# Mutations in a minibinder designed against Variovorax paradoxus Hfq

The target is Hfq, an RNA-binding protein from Variovorax paradoxus. The site spans its N-terminal helix, neighbouring β-strands and part of its C-terminal tail.

Target sequence: MSNKGQLLQDPFLNTLRREHVPVSIYLVNGIKLQGQIESFDQYVVLLRNTVTQMVYKHAISTIVPGRAVNFSAAENDDAAA

Starting 72-residue minibinder: SPRYVRYIDGRPIVLPSEEDGVLVFVNVRPDIDFLLRFRNGKPHVYVDGEWYEFDTVDELFDFIEEYVEENQ

Computed backbone of the complex, before any changes:
């Protein structure tokens, strides 16, 4: 596991959880899941809709928020130079 | 349905729209993460601590694909 993955994924998930952002999660096998982030740890994400699904982080390809979010880890103007 | 999808390393990389500011998280392999968004009408990717701008989504997807191949 790279330091970059720990630096981006967990803060990103926590922002989505805290702000109750509806998300689409695309799995590596092409399945699309929808819900809100209930919680997560090092290995899994709990995605809530009518039920709660345990989703392994290794199975996730893309996470798409349903609306714009502020995510300070990547909003640094120095990165845009 | 998403606006742009490309399969890279067998995984769907999705950019849902050209709406500015919607930040998308992408994990292509266990050790490779990207953030994607549109900014000023152009696609951008965040990797290795920096944002990169492209003229088209195809160029952005090409960059991601080559980055993954070079970091085998």
């Amino acid at each position: 596991m790279s330091n970059k993955g720990q630096l981006l994924q967990d803060p990103f998930l926590n922002t989505l959880r805290r702000e109750h952002v509806p998300v689409s999660i695309y799995l590596v096998n092409g399945i699309k899941l929808q819900g809100q982030i209930e919680s997560f740890d090092q290995y899994v994400v709990l995605l809530r809709n009518t039920v709660t699904q345990m989703v392994y982080k290794h199975a996730i390809s893309t996470i798409v928020p349903g609306r714009a979010v502020n995510f300070s880890a990547a909003e640094n103007d120095d990165a845009a130079a | 349905s998403p606006r742009y999808v490309r399969y890279i390393d067998g995984r769907p990389i999705v950019l849902p729209s050209e709406e500015d500011g919607v930040l998308v998280f992408v994990n292509v392999r266990p050790d490779i993460d990207f953030l994607l968004r549109f900014r000023n009408g152009k696609p951008h990717v965040y990797v290795d601590g920096e944002w990169y701008e492209f003229d088209t989504v195809d160029e952005l997807f090409d960059f991601i694909e080559e980055y993954v191949e070079e970091n085998q």

All structures and outcomes here are computed predictions, and none has been tested experimentally.

In the starting model, binder strands 2 and 3 hydrogen-bond to target Ser61, Thr62 and Ile63, while binder Phe25 and Leu35 lie against the target helix. Each round mutates the best design so far, called the reference, and is compared with it.

## 1. R11K + P16F

With R11K + P16F, the modelled interaction gets weaker. Binder Lys11 rests on target Val28 as the arginine did. In the loop after strand 2, Phe16 keeps the proline's contact with target Val64 and adds target Tyr26. These contacts do not explain the decline.

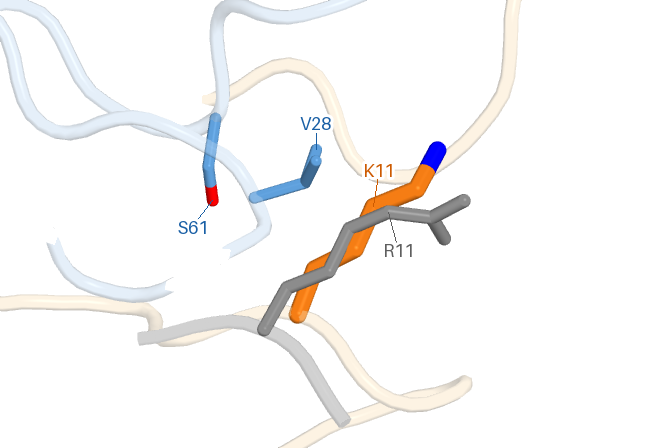
R11K near target Val28 and Ser61, with the old side chain gray, the new one orange and target residues blue. In every panel, a dashed line is a polar contact in that particular model; the discussion ignores those that don't recur across predictions.

## 2. D48E

D48E weakens the modelled interaction. Binder Asp48 forms a salt bridge from its loop to target Lys4, whereas Glu48 only grazes target Lys4 and Gln6. The charge is unchanged, so the extra methylene probably places the carboxylate less well.

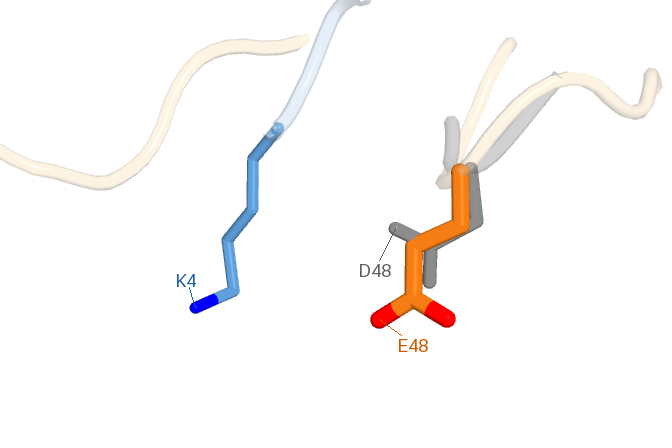
D48E beside target Lys4.

## 3. R11M

R11M leaves the modelled interaction about the same, and the reference stands. On binder strand 2, Met11 retains the contact with target Val28 and also reaches target Ser61. The arginine's positive charge appears dispensable.

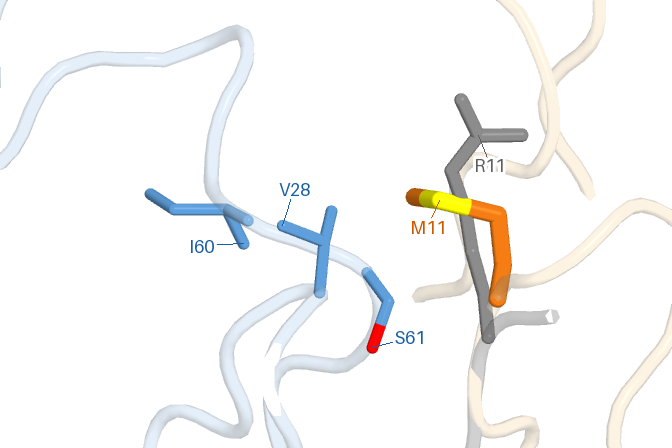
R11M with target Val28, Ile60 and Ser61.

## 4. D33N + D48E

After D33N + D48E, the modelled interaction is probably weaker. On binder strand 4, Asn33 stays against target Gly5 and adds hydrogen bonds to the backbone of target Gly5 and Gln6. Binder Glu48 again lacks the salt bridge to target Lys4, a loss the new bonds may not offset.

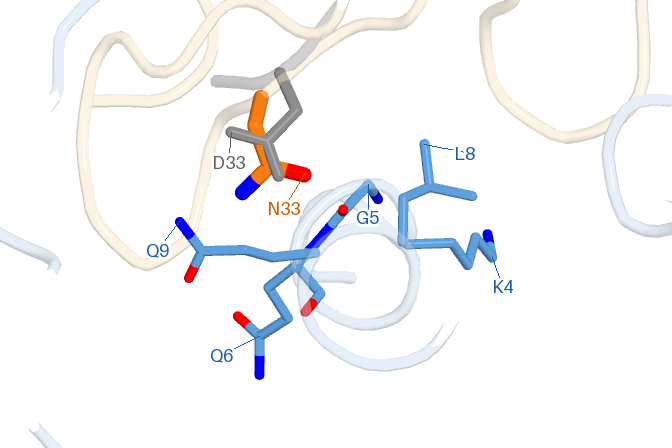
D33N among target Lys4, Gly5, Gln6, Leu8 and Gln9.

## 5. P16F

P16F alone makes the modelled interaction weaker. Binder residue 16 trades target Val64 for target Tyr26, and the pose shifts. Binder Pro12 loses its packing against target Ser61 and its hydrogen bond to target Thr62, suggesting that the bulky ring displaces strand 2. This mutation could also account for round 1.

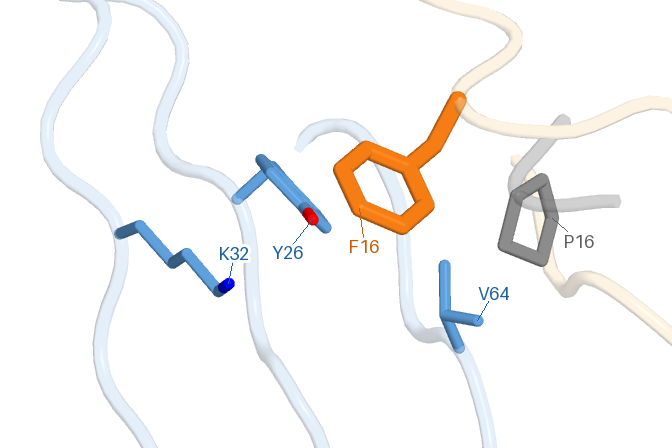
P16F with target Tyr26, Lys32 and Val64.

## 6. D31Q

D31Q strengthens the modelled interaction, and this design becomes the reference. The binder loop residue remains peripheral: aspartate brushes target Lys4, and glutamine brushes target Lys4 and Gly5. A salt bridge appears elsewhere, between binder Arg39 and target Asp77, but the local contacts offer no clear reason for the gain.

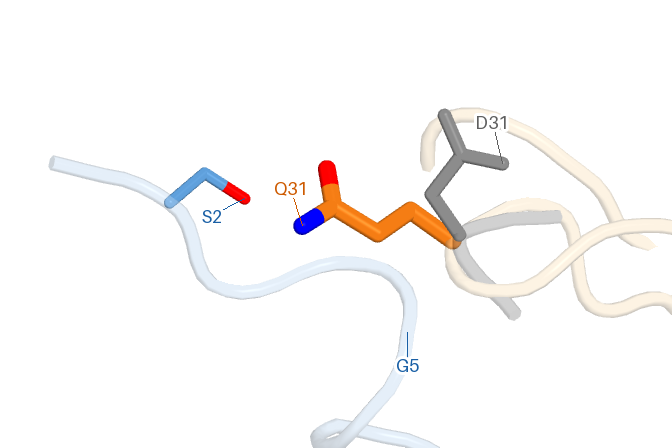
D31Q near target Ser2 and Gly5.

## 7. L35K

With L35K, the modelled interaction becomes far weaker. Leu35 on binder strand 4 nestles against target Leu8, Phe12 and Phe71, a hydrophobic patch formed by helix and tail. Lysine turns instead to target Glu75, making a salt bridge and a hydrogen bond to its backbone. These polar contacts apparently cannot replace the nonpolar packing.

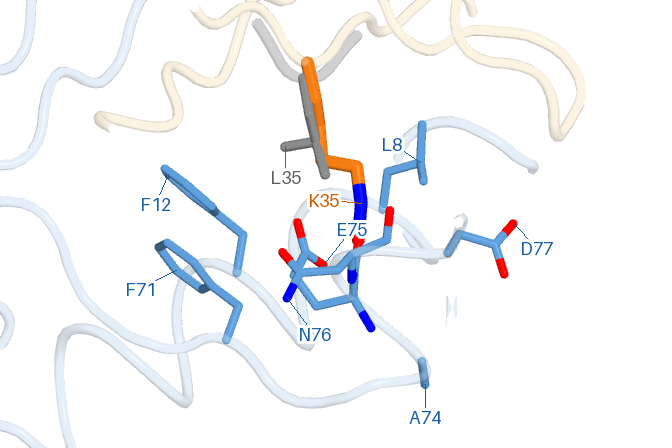
L35K with target residues including Leu8, Phe12, Phe71 and Glu75.

## 8. G10L + P12A + D48Y

G10L + P12A + D48Y gives a much weaker modelled interaction. The binder can no longer be placed reliably, so its new contacts are unknown. In the reference, binder Gly10 skims target Val28, binder Pro12 hydrogen-bonds through its backbone to target Ser61 and Thr62, and binder Asp48 pairs with target Lys4. Altered backbone preferences and the lost charge may both contribute.

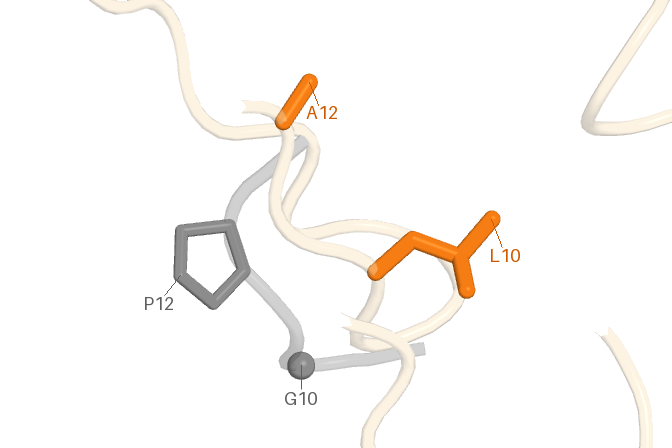
P12A and G10L, with the old binder laid onto the new pose.

## 9. F25Y + N27R

F25Y + N27R makes the modelled interaction stronger, and both strand 3 mutations enter the reference. Binder Tyr25 preserves the ring's packing against target Leu8, Gln9, Phe12 and Ile63 and adds a hydrogen bond to that glutamine. Binder Arg27 keeps the backbone pairing with target Ser61, while its longer side chain bonds to the backbone of target Lys57. Either addition could help, and this round does not separate them.

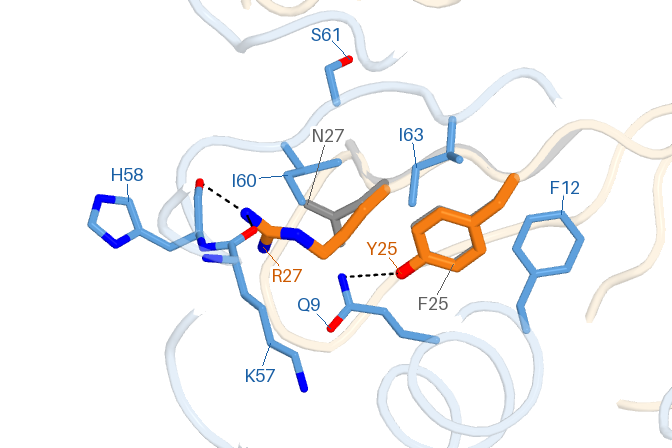
F25Y and N27R with target residues including Gln9, Phe12, Lys57, Ser61 and Ile63.

## 10. P2V + P12N

P2V + P12N weakens the modelled interaction. Binder Val2, in a loop, packs more closely against target Tyr26 than proline did. Binder Asn12 keeps the backbone hydrogen bond to target Ser61 but gives up proline's packing on target Leu27, Val28 and Ser61. Binder residues 12 and 14 both lose their bonds to target Thr62, so a looser strand 2 is a plausible cause.

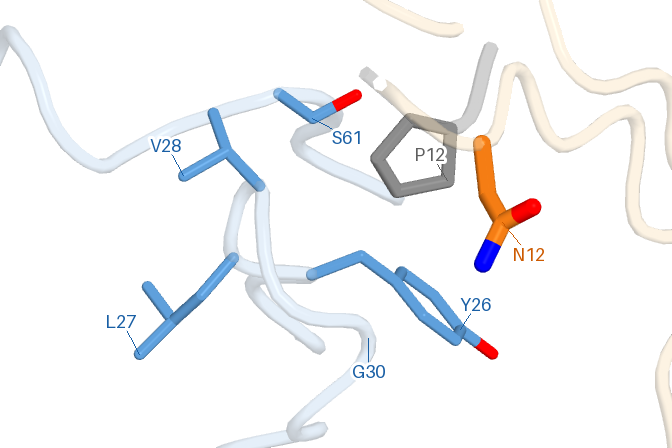
P12N with target Tyr26, Leu27, Val28, Gly30 and Ser61.

## 11. P30S + D33V + D48Y

Under P30S + D33V + D48Y, the modelled interaction weakens sharply. Binder residue 30 loses a marginal contact with target Gly5, and binder residue 33 moves from target Gly5 and Leu8 to target Leu7. Binder Tyr48 finds no lasting partner in place of target Lys4. Removing both carboxylates near the target's N-terminus may be costly, though no mutation is isolated.

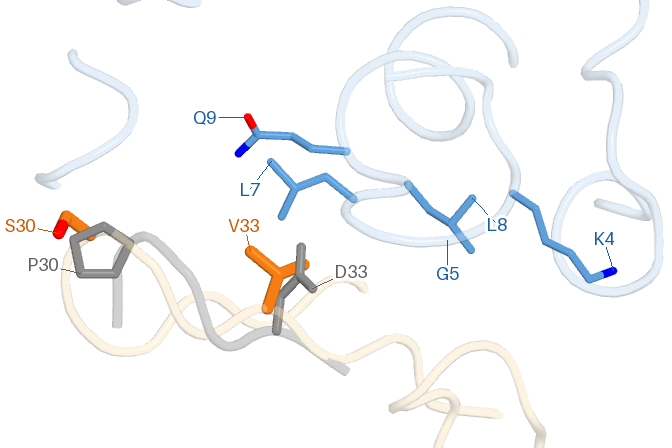
D33V and P30S near target Lys4, Gly5, Leu7, Leu8 and Gln9.

## 12. P12F

P12F has little effect on the modelled interaction and is not kept. The binder's new phenylalanine lies on target Asn29 and Gly30 instead of the proline's packing partners, while its backbone bonds to target Val28 and Ser61. A different set of contacts seems able to compensate at this position.

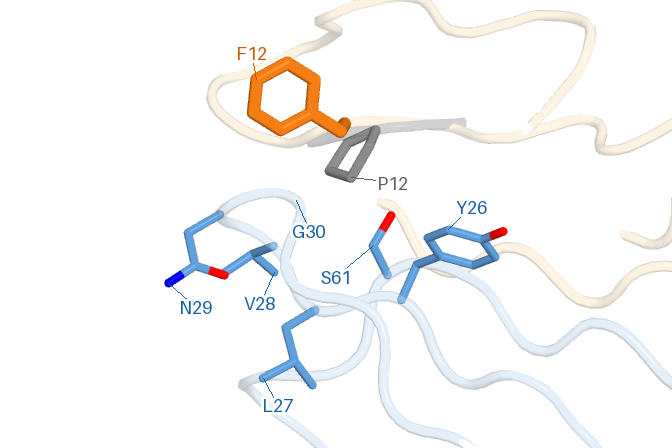
P12F with target residues including Val28, Asn29, Gly30 and Ser61.

## 13. Q31D

Q31D, which reverses round 6, leaves the modelled interaction essentially unchanged, so the reference keeps Gln31. Either binder residue only skirts the target's N-terminal segment around Asn3 to Gly5. The earlier benefit of glutamine may depend on the surrounding sequence.

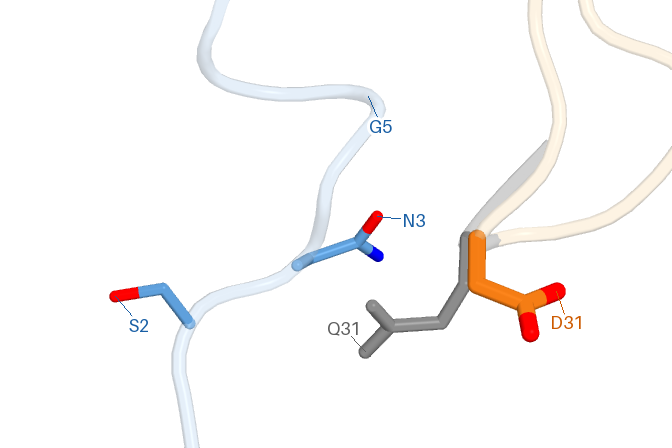
Q31D near target Ser2, Asn3 and Gly5.

## 14. Y25K

Y25K greatly weakens the modelled interaction. Binder Lys25 still touches target Phe12, keeps the backbone bond to target Ile63 and gains a salt bridge to target Asp10. However, the ring's packing against target Leu8, Gln9 and Ile63 disappears, and the pose shifts. As at binder position 35, a charge pair seems a poor substitute for covering this largely nonpolar surface.

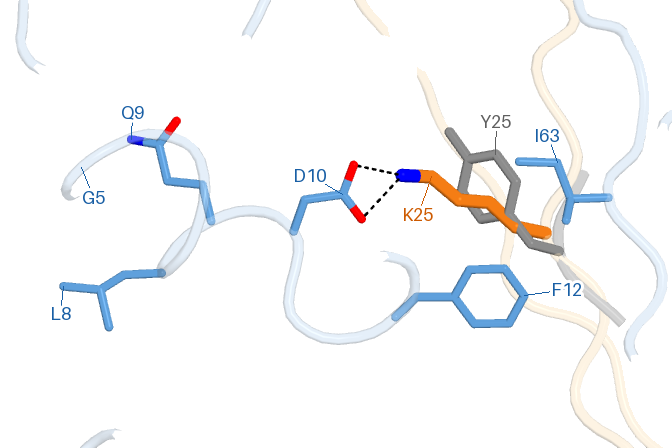
Y25K with target residues including Leu8, Gln9, Asp10, Phe12 and Ile63.

## 15. R11N + Y25F + D33E

With R11N + Y25F + D33E, the modelled interaction gets slightly stronger, and all three are carried forward. Binder residue 11 moves from target Val28 to target Ser61. Binder Phe25 keeps the ring's packing without the hydrogen bond to target Gln9, suggesting that the hydroxyl is not essential. Binder Glu33 exchanges target Gly5 for Gln6 and bonds to the backbone of target Leu8. A carboxylate generally suits the start of a helix, but the gain cannot be assigned to one mutation.

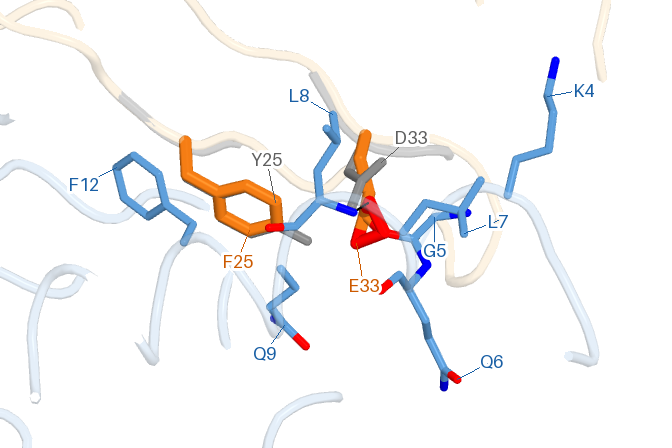
Y25F and D33E with target residues including Gln6, Leu8, Gln9 and Phe12.

## 16. V26T

V26T yields a weaker modelled interaction. Val26 on binder strand 3 has little contact with target Ser61 and Thr62, whereas threonine hydrogen-bonds to both. Meanwhile, binder Val14 loses its backbone bond to target Thr62, so the new hydroxyl may compete with an existing partner.

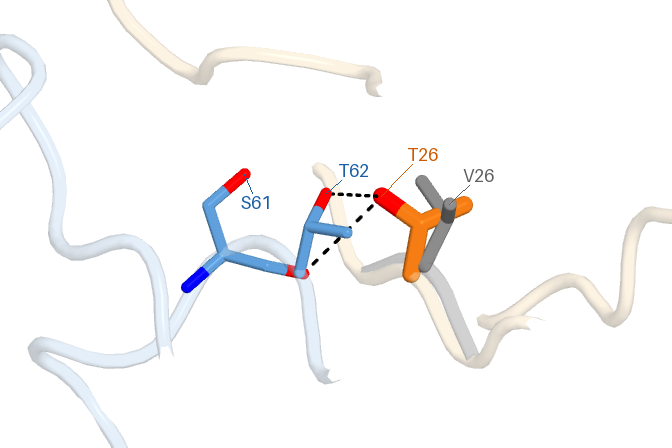
V26T beside target Ser61 and Thr62.

## 17. P16A + R39K

Following P16A + R39K, the modelled interaction is weaker. Binder Ala16 hardly reaches target Val64, against which proline was seated. On binder strand 4, Arg39 has no stable partner and Lys39 only brushes target Asn76 and Asp78. The reduced packing is a possible cause, though the mutations are not tested separately.

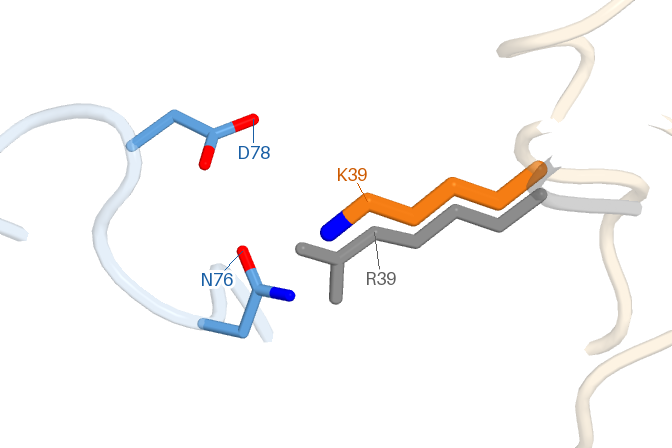
R39K near target Asn76 and Asp78.

## 18. Y46M + Y67R

Y46M + Y67R slightly weakens the modelled interaction. Tyr46 on binder strand 5 spans target Leu8 and Ala74, whereas methionine lies against target Gln6. Residue 67, in the binder's helix, makes no persistent target contact in either form. The broad ring may bridge the target's helix and tail better, although an indirect effect of Y67R remains possible.

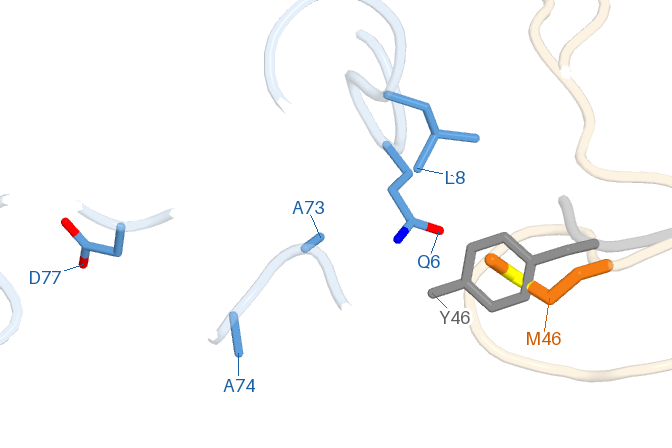
Y46M with target Gln6, Leu8, Ala73, Ala74 and Asp77.

## 19. I13T + V14S

I13T + V14S makes the modelled interaction far weaker, and no dependable binding arrangement emerges. In the reference, binder Ile13 lightly contacts target Ser61 and Thr62, while binder Val14 sits against target Tyr26 and Thr62 and bonds to the latter through its backbone. Smaller, polar side chains may remove this packing or destabilize strand 2 itself.

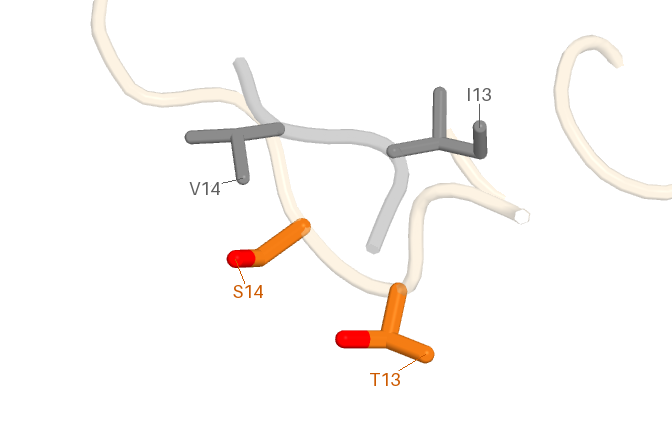
V14S and I13T, with the old binder laid onto the new pose.

## Final design

The best design is the reference from round 15, which carries R11N + N27R + D31Q + D33E relative to the start. Its modelled interaction is far stronger than that of the starting design, and its interface is predicted with confidence.

Final sequence: SPRYVRYIDGNPIVLPSEEDGVLVFVRVRPQIEFLLRFRNGKPHVYVDGEWYEFDTVDELFDFIEEYVEENQ

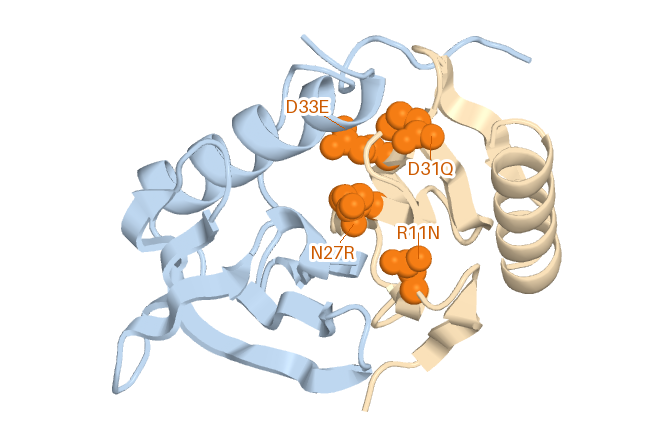
The final complex, with the target pale blue, the binder pale orange and side chains that differ from the start as orange spheres.

## What this target wants from a binder

The predictions favor hydrophobic cover for target Leu8, Phe12 and Phe71. An aromatic ring at binder position 25, either phenylalanine or tyrosine, and leucine at 35 are central, flanked by binder Leu23 and Tyr46. Lysine at 25 or 35 is strongly disfavored despite forming salt bridges.

They also favor hydrogen bonding along target Ser61 to Ile63, supplied by the backbone of binder residues 12, 14, 25 and 27. The preferred binder side chains here are largely nonpolar: proline or phenylalanine at 12, the Ile13 and Val14 pair, Pro16 and Val26. Binder position 11 is more permissive.

At the edges, the favored design uses long polar side chains that reach target backbone: binder Arg27 to target His58 and Ile60, and binder Glu33 to target Leu8, although neither is tested alone. Glutamine at binder position 31 is helpful or neutral. Aspartate is preferred to glutamate at binder position 48, even though its salt bridge is not among the final contacts.

The predictions argue against a bulky ring at binder position 16, small polar residues at 13 and 14 together, and new polar contacts that come at the expense of the central packing or strand hydrogen bonds.